Client: The target is large ribosomal subunit protein uL14m from Dictyostelium.

Target sequence: MIIKGSNFSVMDNSGARKVQCIQTLEGKKPTSLLRVGDKIVVVIKKMEKRKGGKYKLKVKKSDVCYAVIVKSKQPVRRKSGIIVNAGENGVILLTKTKEPIGTRLTGVVFKEVQRTGLLKNVSISKYII

Starting minibinder: PPYFETVERDGQLRIRRRGSGNSITIPKDADPDDPAIEEIASNIRDPRQRAEFLRIARRFLRQ

This is the structural model for those sequences.
């Protein structure tokens, strides 16, 4: 079950590790169940470890940004009758123009996210389920 | 340890990938030749893991 206030692991290389949903977007009630493919507003709670500070951070702790839910512990039923669920809830981070901040996936995402077109410019190699 | 943990329950097979906690559940009445099983397998890049997944799923559906 994913609702406002839910926590997520970040499945991209944006630099964030953990985020929390603070707002749902257009057409969703604050108490609505959120699902894979939904866009949300998050605040960054934990960052990946920095190595030497050699590179610019794309995001930082306490930043507010958009995100899309890419996997969930909540079961997703596919047309074939097969059901898929993840061991954790996951997102990728988006810019204000709702494009991915990261350039590649670092964790598994559900194939339902591909229908959004958001992964077009993101390396997805072996991480679609 | 095996690549996948499996549980058969209430006529369904749950296959959980170790390390990630991601899982799929296959109902007993799924078609053994359902292209969705091949589609999921094609996203497993390691050929050993892919073969093991297919073996598990197809053995269950042949019963």
């Amino acid at each position: 079950m994913i609702i406002k206030g839910s926590n997520f692991s970040v499945m991209d290389n944006s630099g964030a590790r953990k985020v929390q949903c603070i707002q749902t977007l257009e057409g969703k009630k604050p108490t609505s169940l959120l699902r894979v493919g939904d866009k949300i507003v998050v605040v960054i709670k934990k960052m990946e470890k920095r190595k030497g500070g050699k590179y610019k951070l794309k995001v930082k702790k306490s930043d507010v940004c958009y995100a899309v839910i890419v996997k969930s512990k909540q079961p997703v039923r596919r047309k074939s009758g097969i059901i898929v669920n993840a061991g954790e809830n996951g997102v990728i981070l988006l810019t204000k123009t709702k494009e991915p901040i990261g350039t590649r996936l670092t964790g598994v995402v559900f194939k339902e996210v591909q229908r959004t077109g958001l992964l077009k410019n993101v390396s997805i190699s072996k991480y679609i389920i | 340890p095996p690549y996948f943990e499996t549980v058969e329950r209430d006529g369904q097979l749950r296959i959980r990938r170790r390390g990630s906690g991601n899982s799929i559940t296959i109902p007993k009445d799924a078609d053994p030749d359902d292209p969705a099983i091949e589609e999921i397998a094609s996203n497993i890049r390691d050929p050993r893991q892919r073969a093991e997944f297919l073996r598990i799923a197809r053995r269950f559906l042949r019963q």

Consultant: Every structure and outcome here is a model's prediction, with nothing measured in a lab.

Client: The first step swaps binder arginine 14 to proline and asparagine 43 to arginine. What happens?

Consultant: It ranks worse than the start. Arg14, on the binder's second strand, only grazes target Asn85, while Asn43, on its first helix, rests against target Ile128. The model cannot place the variant reliably. Proline may disturb the strand, or arginine may fit poorly, but the effects cannot be separated.

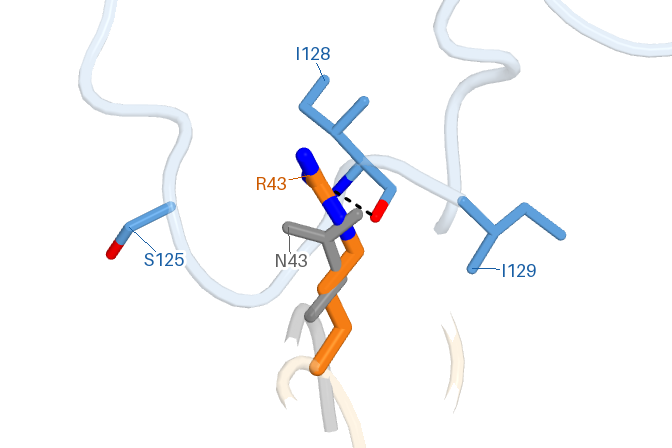
Asparagine 43 to arginine near target Ser125, Ile128 and Ile129, with the old side chain gray, the new one orange and target residues blue. Throughout, dashed lines are the polar contacts of just the one model drawn; the text counts only contacts that most of the models share.

Client: What about glycine 21 to threonine with isoleucine 24 to arginine, on the third strand?

Consultant: That is a predicted loss against the start. Gly21 makes a backbone hydrogen bond with target Gly87, and Ile24 lightly brushes target Ile82, Ile83 and Val84. No dependable binding arrangement emerges afterward. Threonine may restrict the backbone, or arginine's charge may be unwelcome beside those nonpolar residues.

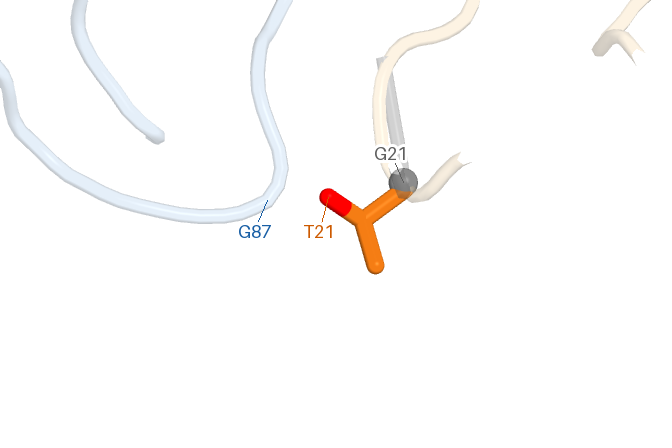
Glycine 21 to threonine, beside target Gly87.

Client: And threonine 25 to isoleucine alone?

Consultant: It scores below the start. Thr25, also on the third strand, pairs its backbone with that of target Ile83, and the variant's position is uncertain. Isoleucine could form the same backbone hydrogen bond, so this contact does not explain the loss.

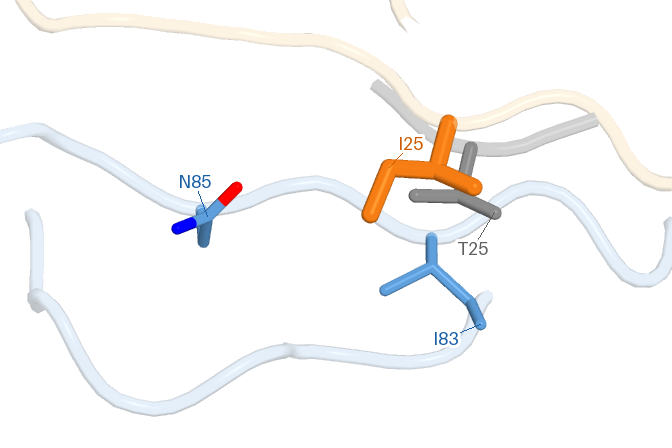
Threonine 25 to isoleucine, with target Ile83 and Asn85.

Client: How does proline 27 to isoleucine fare with glutamate 39 to aspartate?

Consultant: The pair ranks far worse than the start. Pro27, on the third strand, sits against target Gly81 and Ile82, while Glu39, on the first helix, forms a salt bridge with target Lys111. The variant has no convincing placement. Losing proline's rigid ring could matter, as could shortening the acid's reach.

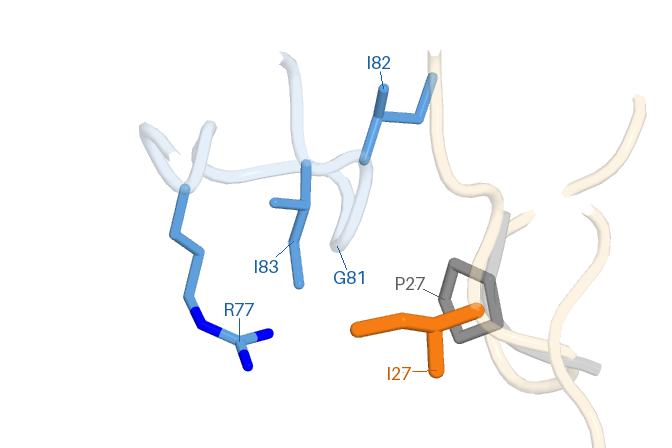
Proline 27 to isoleucine, near target Arg77, Gly81, Ile82 and Ile83.

Client: Next comes isoleucine 40 to valine with asparagine 43 to arginine, both on the first helix.

Consultant: By the model, this is much less likely to bind than the start. Ile40 leans on target Ile82 and Asn43 on target Ile128, but the new contacts cannot be trusted. Valine offers less nonpolar surface, and arginine adds length and charge. Arg43 also appears in the first step, though in neither case alone.

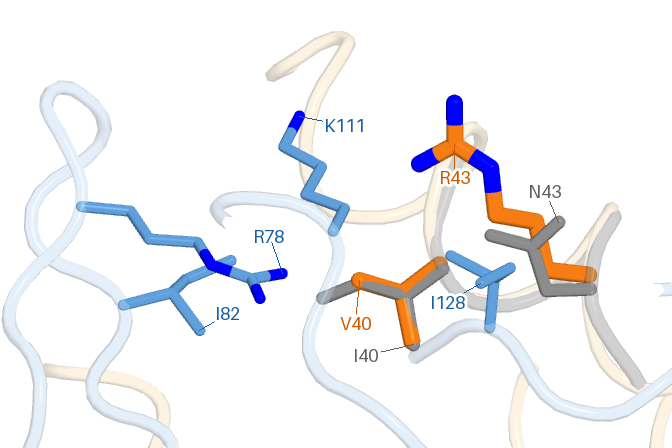
Asparagine 43 to arginine and isoleucine 40 to valine, laid onto the earlier design's pose, with target Arg78, Ile82, Lys111 and Ile128.

Client: What comes of asparagine 22 to aspartate with glutamate 39 to leucine?

Consultant: A large predicted gain over the start, so both swaps carry forward into the current lead. On the third strand, Asp22 does what asparagine does, touching target Ala86 and hydrogen bonding to the backbone of target Gly87. Leu39 gives up the salt bridge but still lies against target Lys111, and now reaches target Ile128 and Ile129. Binder Asn43 also gains contact with Ile129. Leucine plausibly suits this patch of isoleucines and lysine's hydrocarbon stem, although neither swap is tested separately.

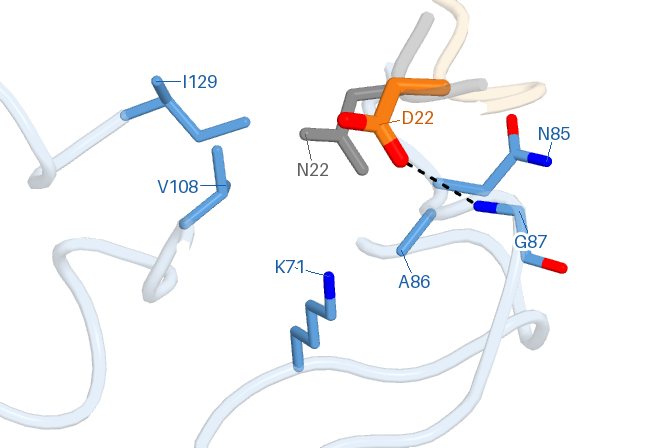
Asparagine 22 to aspartate, with target residues including Asn85, Ala86 and Gly87.

Client: From there, what does asparagine 43 to tyrosine do?

Consultant: It scores far below the current lead. Asn43 fits against target Ile129, and with tyrosine the model finds no reliable way to seat the binder. The aromatic ring may be too bulky for that spot on the helix.

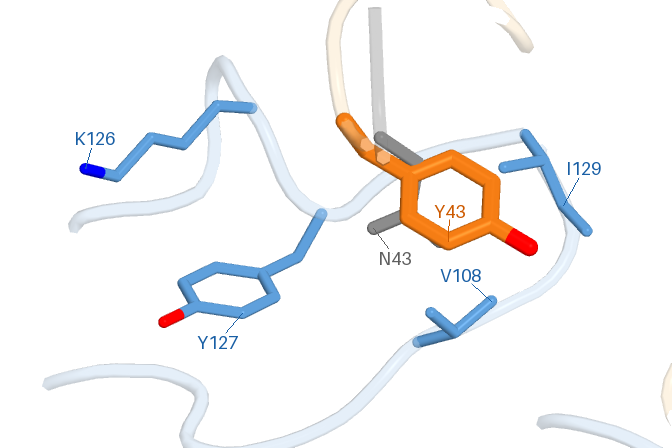
Asparagine 43 to tyrosine, among target Val108, Lys126, Tyr127 and Ile129.

Client: Suppose the step is aspartate 34 to serine plus leucine 39 to serine.

Consultant: That ranks worse than the current lead. Asp34, in a binder loop, hydrogen bonds to target Ser80 and touches Ile82, while Leu39 covers target Lys111, Ile128 and Ile129. Neither serine keeps a lasting contact, perhaps because both are too short. Binder Ile40 picks up target Ile82, but Pro27 loses it, and Asn43 loses target Ile129.

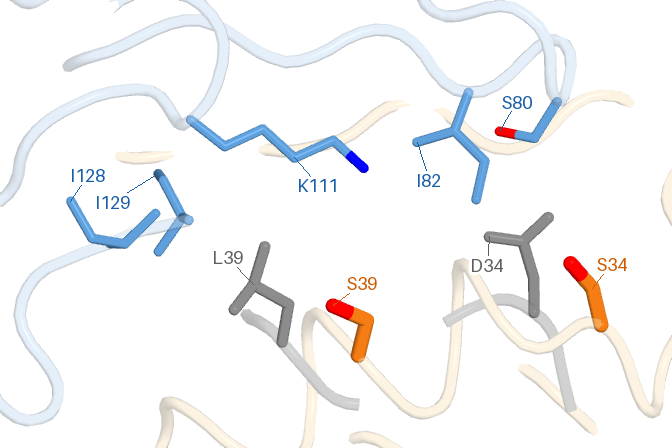
Leucine 39 to serine and aspartate 34 to serine, with target Ser80, Ile82, Lys111, Ile128 and Ile129.

Client: How about asparagine 43 to leucine and arginine 45 to lysine?

Consultant: Together they bring a large predicted loss. In the current lead, Asn43 meets target Ile129, and Arg45, in a loop, both hydrogen bonds to and lies against target Tyr127. The variant's placement is unresolved. Lysine keeps the charge but lacks arginine's flat, branched tip, and leucine removes a polar amide, so either could contribute.

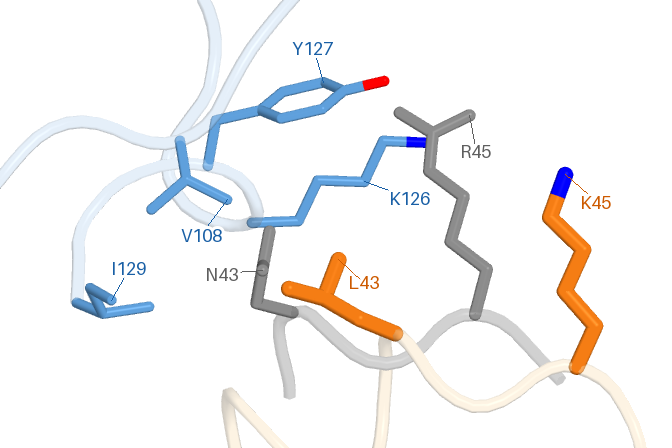
Asparagine 43 to leucine and arginine 45 to lysine, near target Val108, Lys126, Tyr127 and Ile129.

Client: What is the result for aspartate 34 to glutamate?

Consultant: It ranks far worse than the current lead. Glu34 still touches target Ser80, but the hydrogen bond and the contact with target Ile82 are gone, and binder Leu39 comes away from target Lys111. Since the charge is unchanged, side chain length seems to matter in this loop.

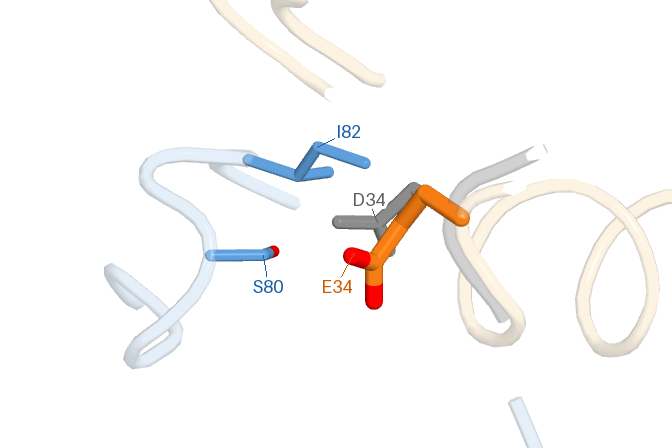
Aspartate 34 to glutamate, beside target Ser80 and Ile82.

Client: And proline 27 to asparagine together with arginine 45 to glutamate?

Consultant: This variant is far less likely to bind than the current lead, by the model, which cannot settle on a position for it. The swaps remove the ring resting on target Gly81 and Ile82 and reverse the charge of the residue holding target Tyr127. Either might be costly.

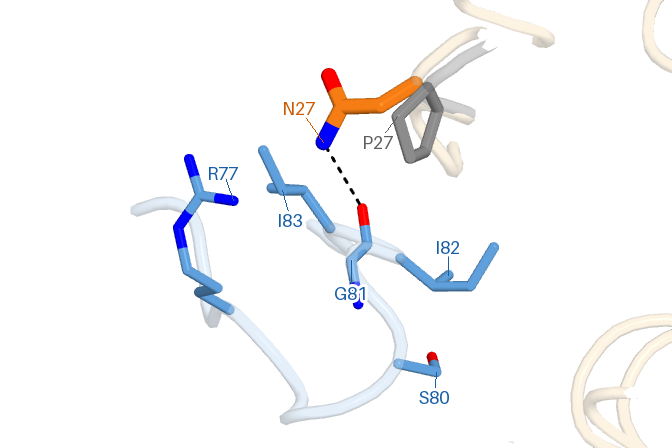
Proline 27 to asparagine, with target residues including Ser80, Gly81 and Ile82.

Client: What about just arginine 45 to asparagine?

Consultant: It scores below the current lead. The hydrogen bond and packing with target Tyr127 disappear, leaving Asn45 only a glancing contact with target Lys126. Asparagine can form hydrogen bonds too, but probably lacks the reach here.

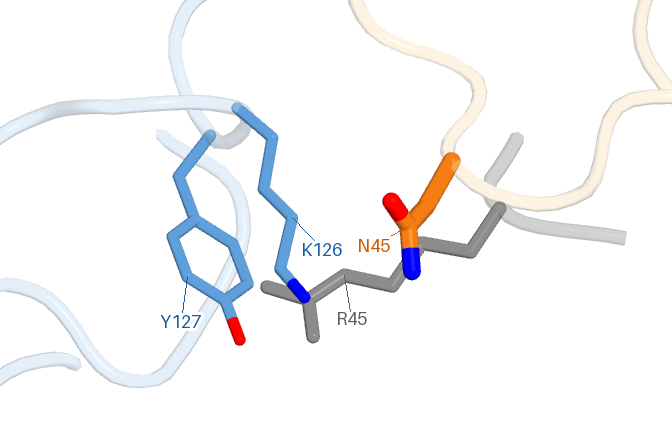
Arginine 45 to asparagine, with target Lys126 and Tyr127.

Client: And aspartate 34 to serine by itself?

Consultant: A predicted loss relative to the current lead. Ser34 holds neither target Ser80 nor Ile82, and binder Leu39 loses touch with target Lys111. This swap is therefore unfavorable even with leucine kept at 39. With serine shorter and glutamate longer, aspartate appears to have the best geometry of the three.

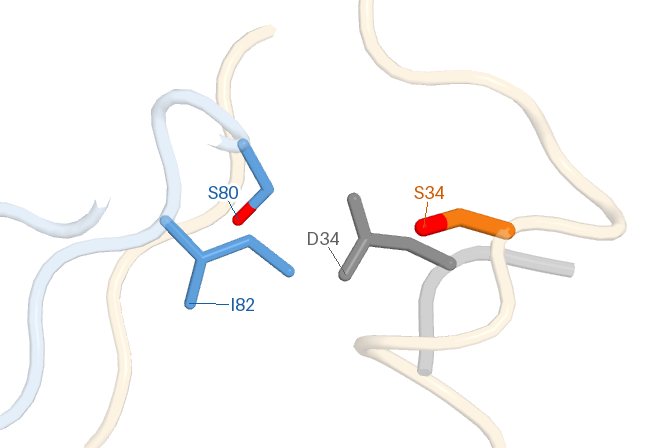
Aspartate 34 to serine, near target Ser80 and Ile82.

Client: Where does aspartate 22 to glutamine with proline 27 to valine land?

Consultant: It scores far below the current lead. Asp22 engages target Ala86 and Gly87 toward one end of the third strand, and Pro27 meets target Gly81 and Ile82 toward the other. The new complex is too uncertain to read. Every replacement of Pro27 so far accompanies a large loss, which suggests its ring matters, but each comes with a second swap.

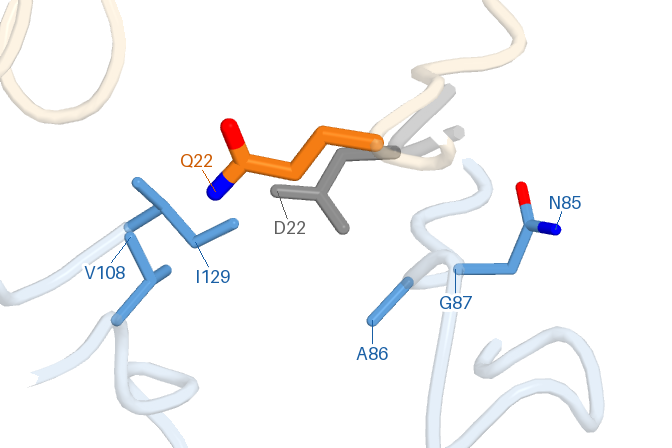
Aspartate 22 to glutamine, with target residues including Asn85, Ala86 and Gly87.

Client: What follows from arginine 14 to threonine and arginine 45 to tryptophan?

Consultant: The design ranks much worse than the current lead. Arg14 only skims target Asn85, whereas Arg45 has its hydrogen bond and packing with target Tyr127. Neither replacement stays in touch with the target. Losing Tyr127 is the more visible change, though an effect of threonine on the second strand cannot be excluded.

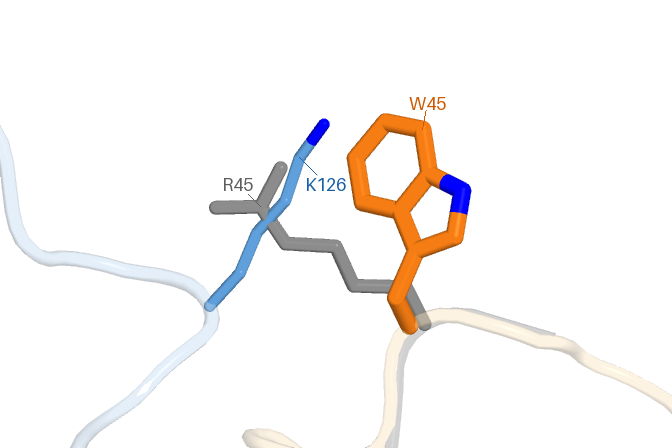
Arginine 45 to tryptophan near target Lys126, with the old binder laid onto the new pose.

Client: How does isoleucine 24 to glycine do?

Consultant: It gives a large predicted loss. In the current lead, Ile24 presses against target Ile82, and without that side chain the binder has no well-defined place on the target. Glycine removes nonpolar surface and may also loosen the strand that pairs with the target's backbone.

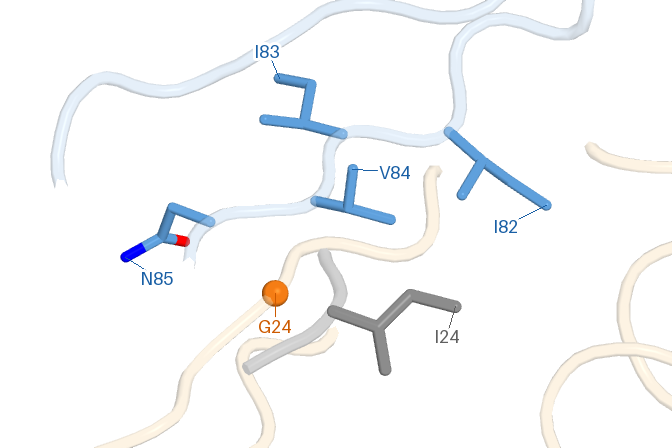
Isoleucine 24 to glycine, laid onto the earlier design's pose, with target Ile82, Ile83, Val84 and Asn85.

Client: And alanine 36 to serine, on the first helix?

Consultant: It ranks far better than the current lead, and the swap is kept. Ala36 touches target Ile82. Ser36 preserves that contact and adds a hydrogen bond to target Arg78, although binder Ser23 loses a side chain hydrogen bond with target Asn85. The gain belongs to this single swap, probably because a small hydroxyl gives arginine a partner without crowding Ile82.

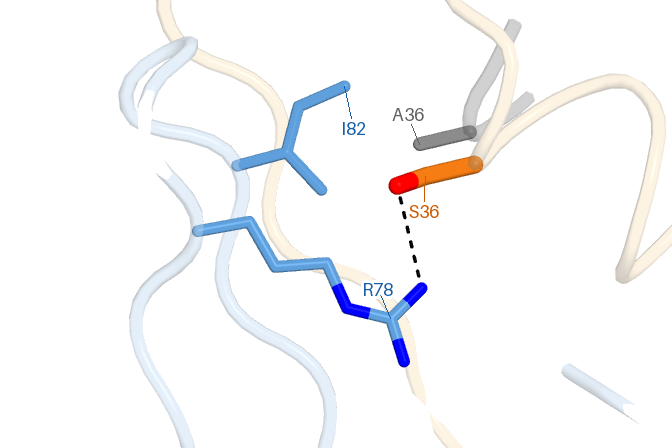
Alanine 36 to serine, with target Arg78 and Ile82.

Client: Which design is best overall?

Consultant: The one carrying asparagine 22 to aspartate, alanine 36 to serine and glutamate 39 to leucine. It scores far above the start, and the model is confident in its interface.

Final sequence: PPYFETVERDGQLRIRRRGSGDSITIPKDADPDDPSIELIASNIRDPRQRAEFLRIARRFLRQ

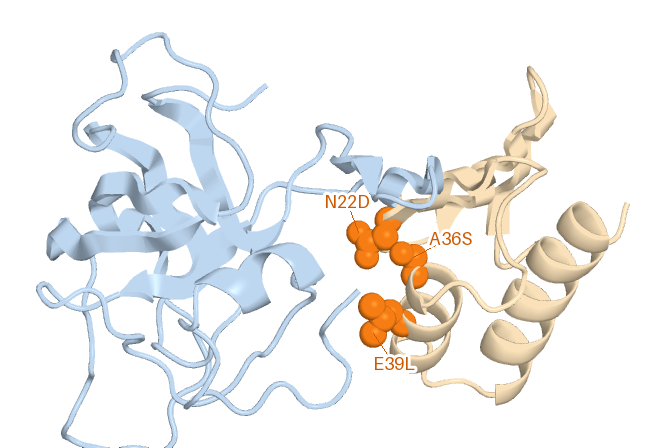
The whole final complex, with the target pale blue, the binder pale orange and side chains that differ from the start as orange spheres.

Client: So what does this target want from a binder?

Consultant: The predictions favor a strand that pairs with the target's backbone, with binder Ser23 and Thr25 bonding to target Asn85 and Ile83, and Asp22 to target Gly87. They also favor surrounding target Ile82, here with binder Ile24, Pro27, Ala30, Asp34, Ser36 and Ile37. That points to a substantial nonpolar side chain at 24, probably proline at 27, and short polar partners at the rim: aspartate at 34 for target Ser80 and serine at 36 for target Arg78.

Near the end of the target chain, the favored design puts nonpolar Leu39 and Ile40 against target Ile129, with Leu39 also on target Lys111. Binder Asn43 touches Ile129 and hydrogen bonds to the backbone of target Lys126. Arginine is preferred at 45, although its earlier hold on target Tyr127 is not among the final contacts.

The single swaps argue against glycine at 24, isoleucine at 25, serine or glutamate at 34, tyrosine at 43 and asparagine at 45. Evidence against the other replacements comes only from pairs. Keeping a residue's charge is no guarantee of keeping predicted binding, so match each side chain's length and shape to its partner as well.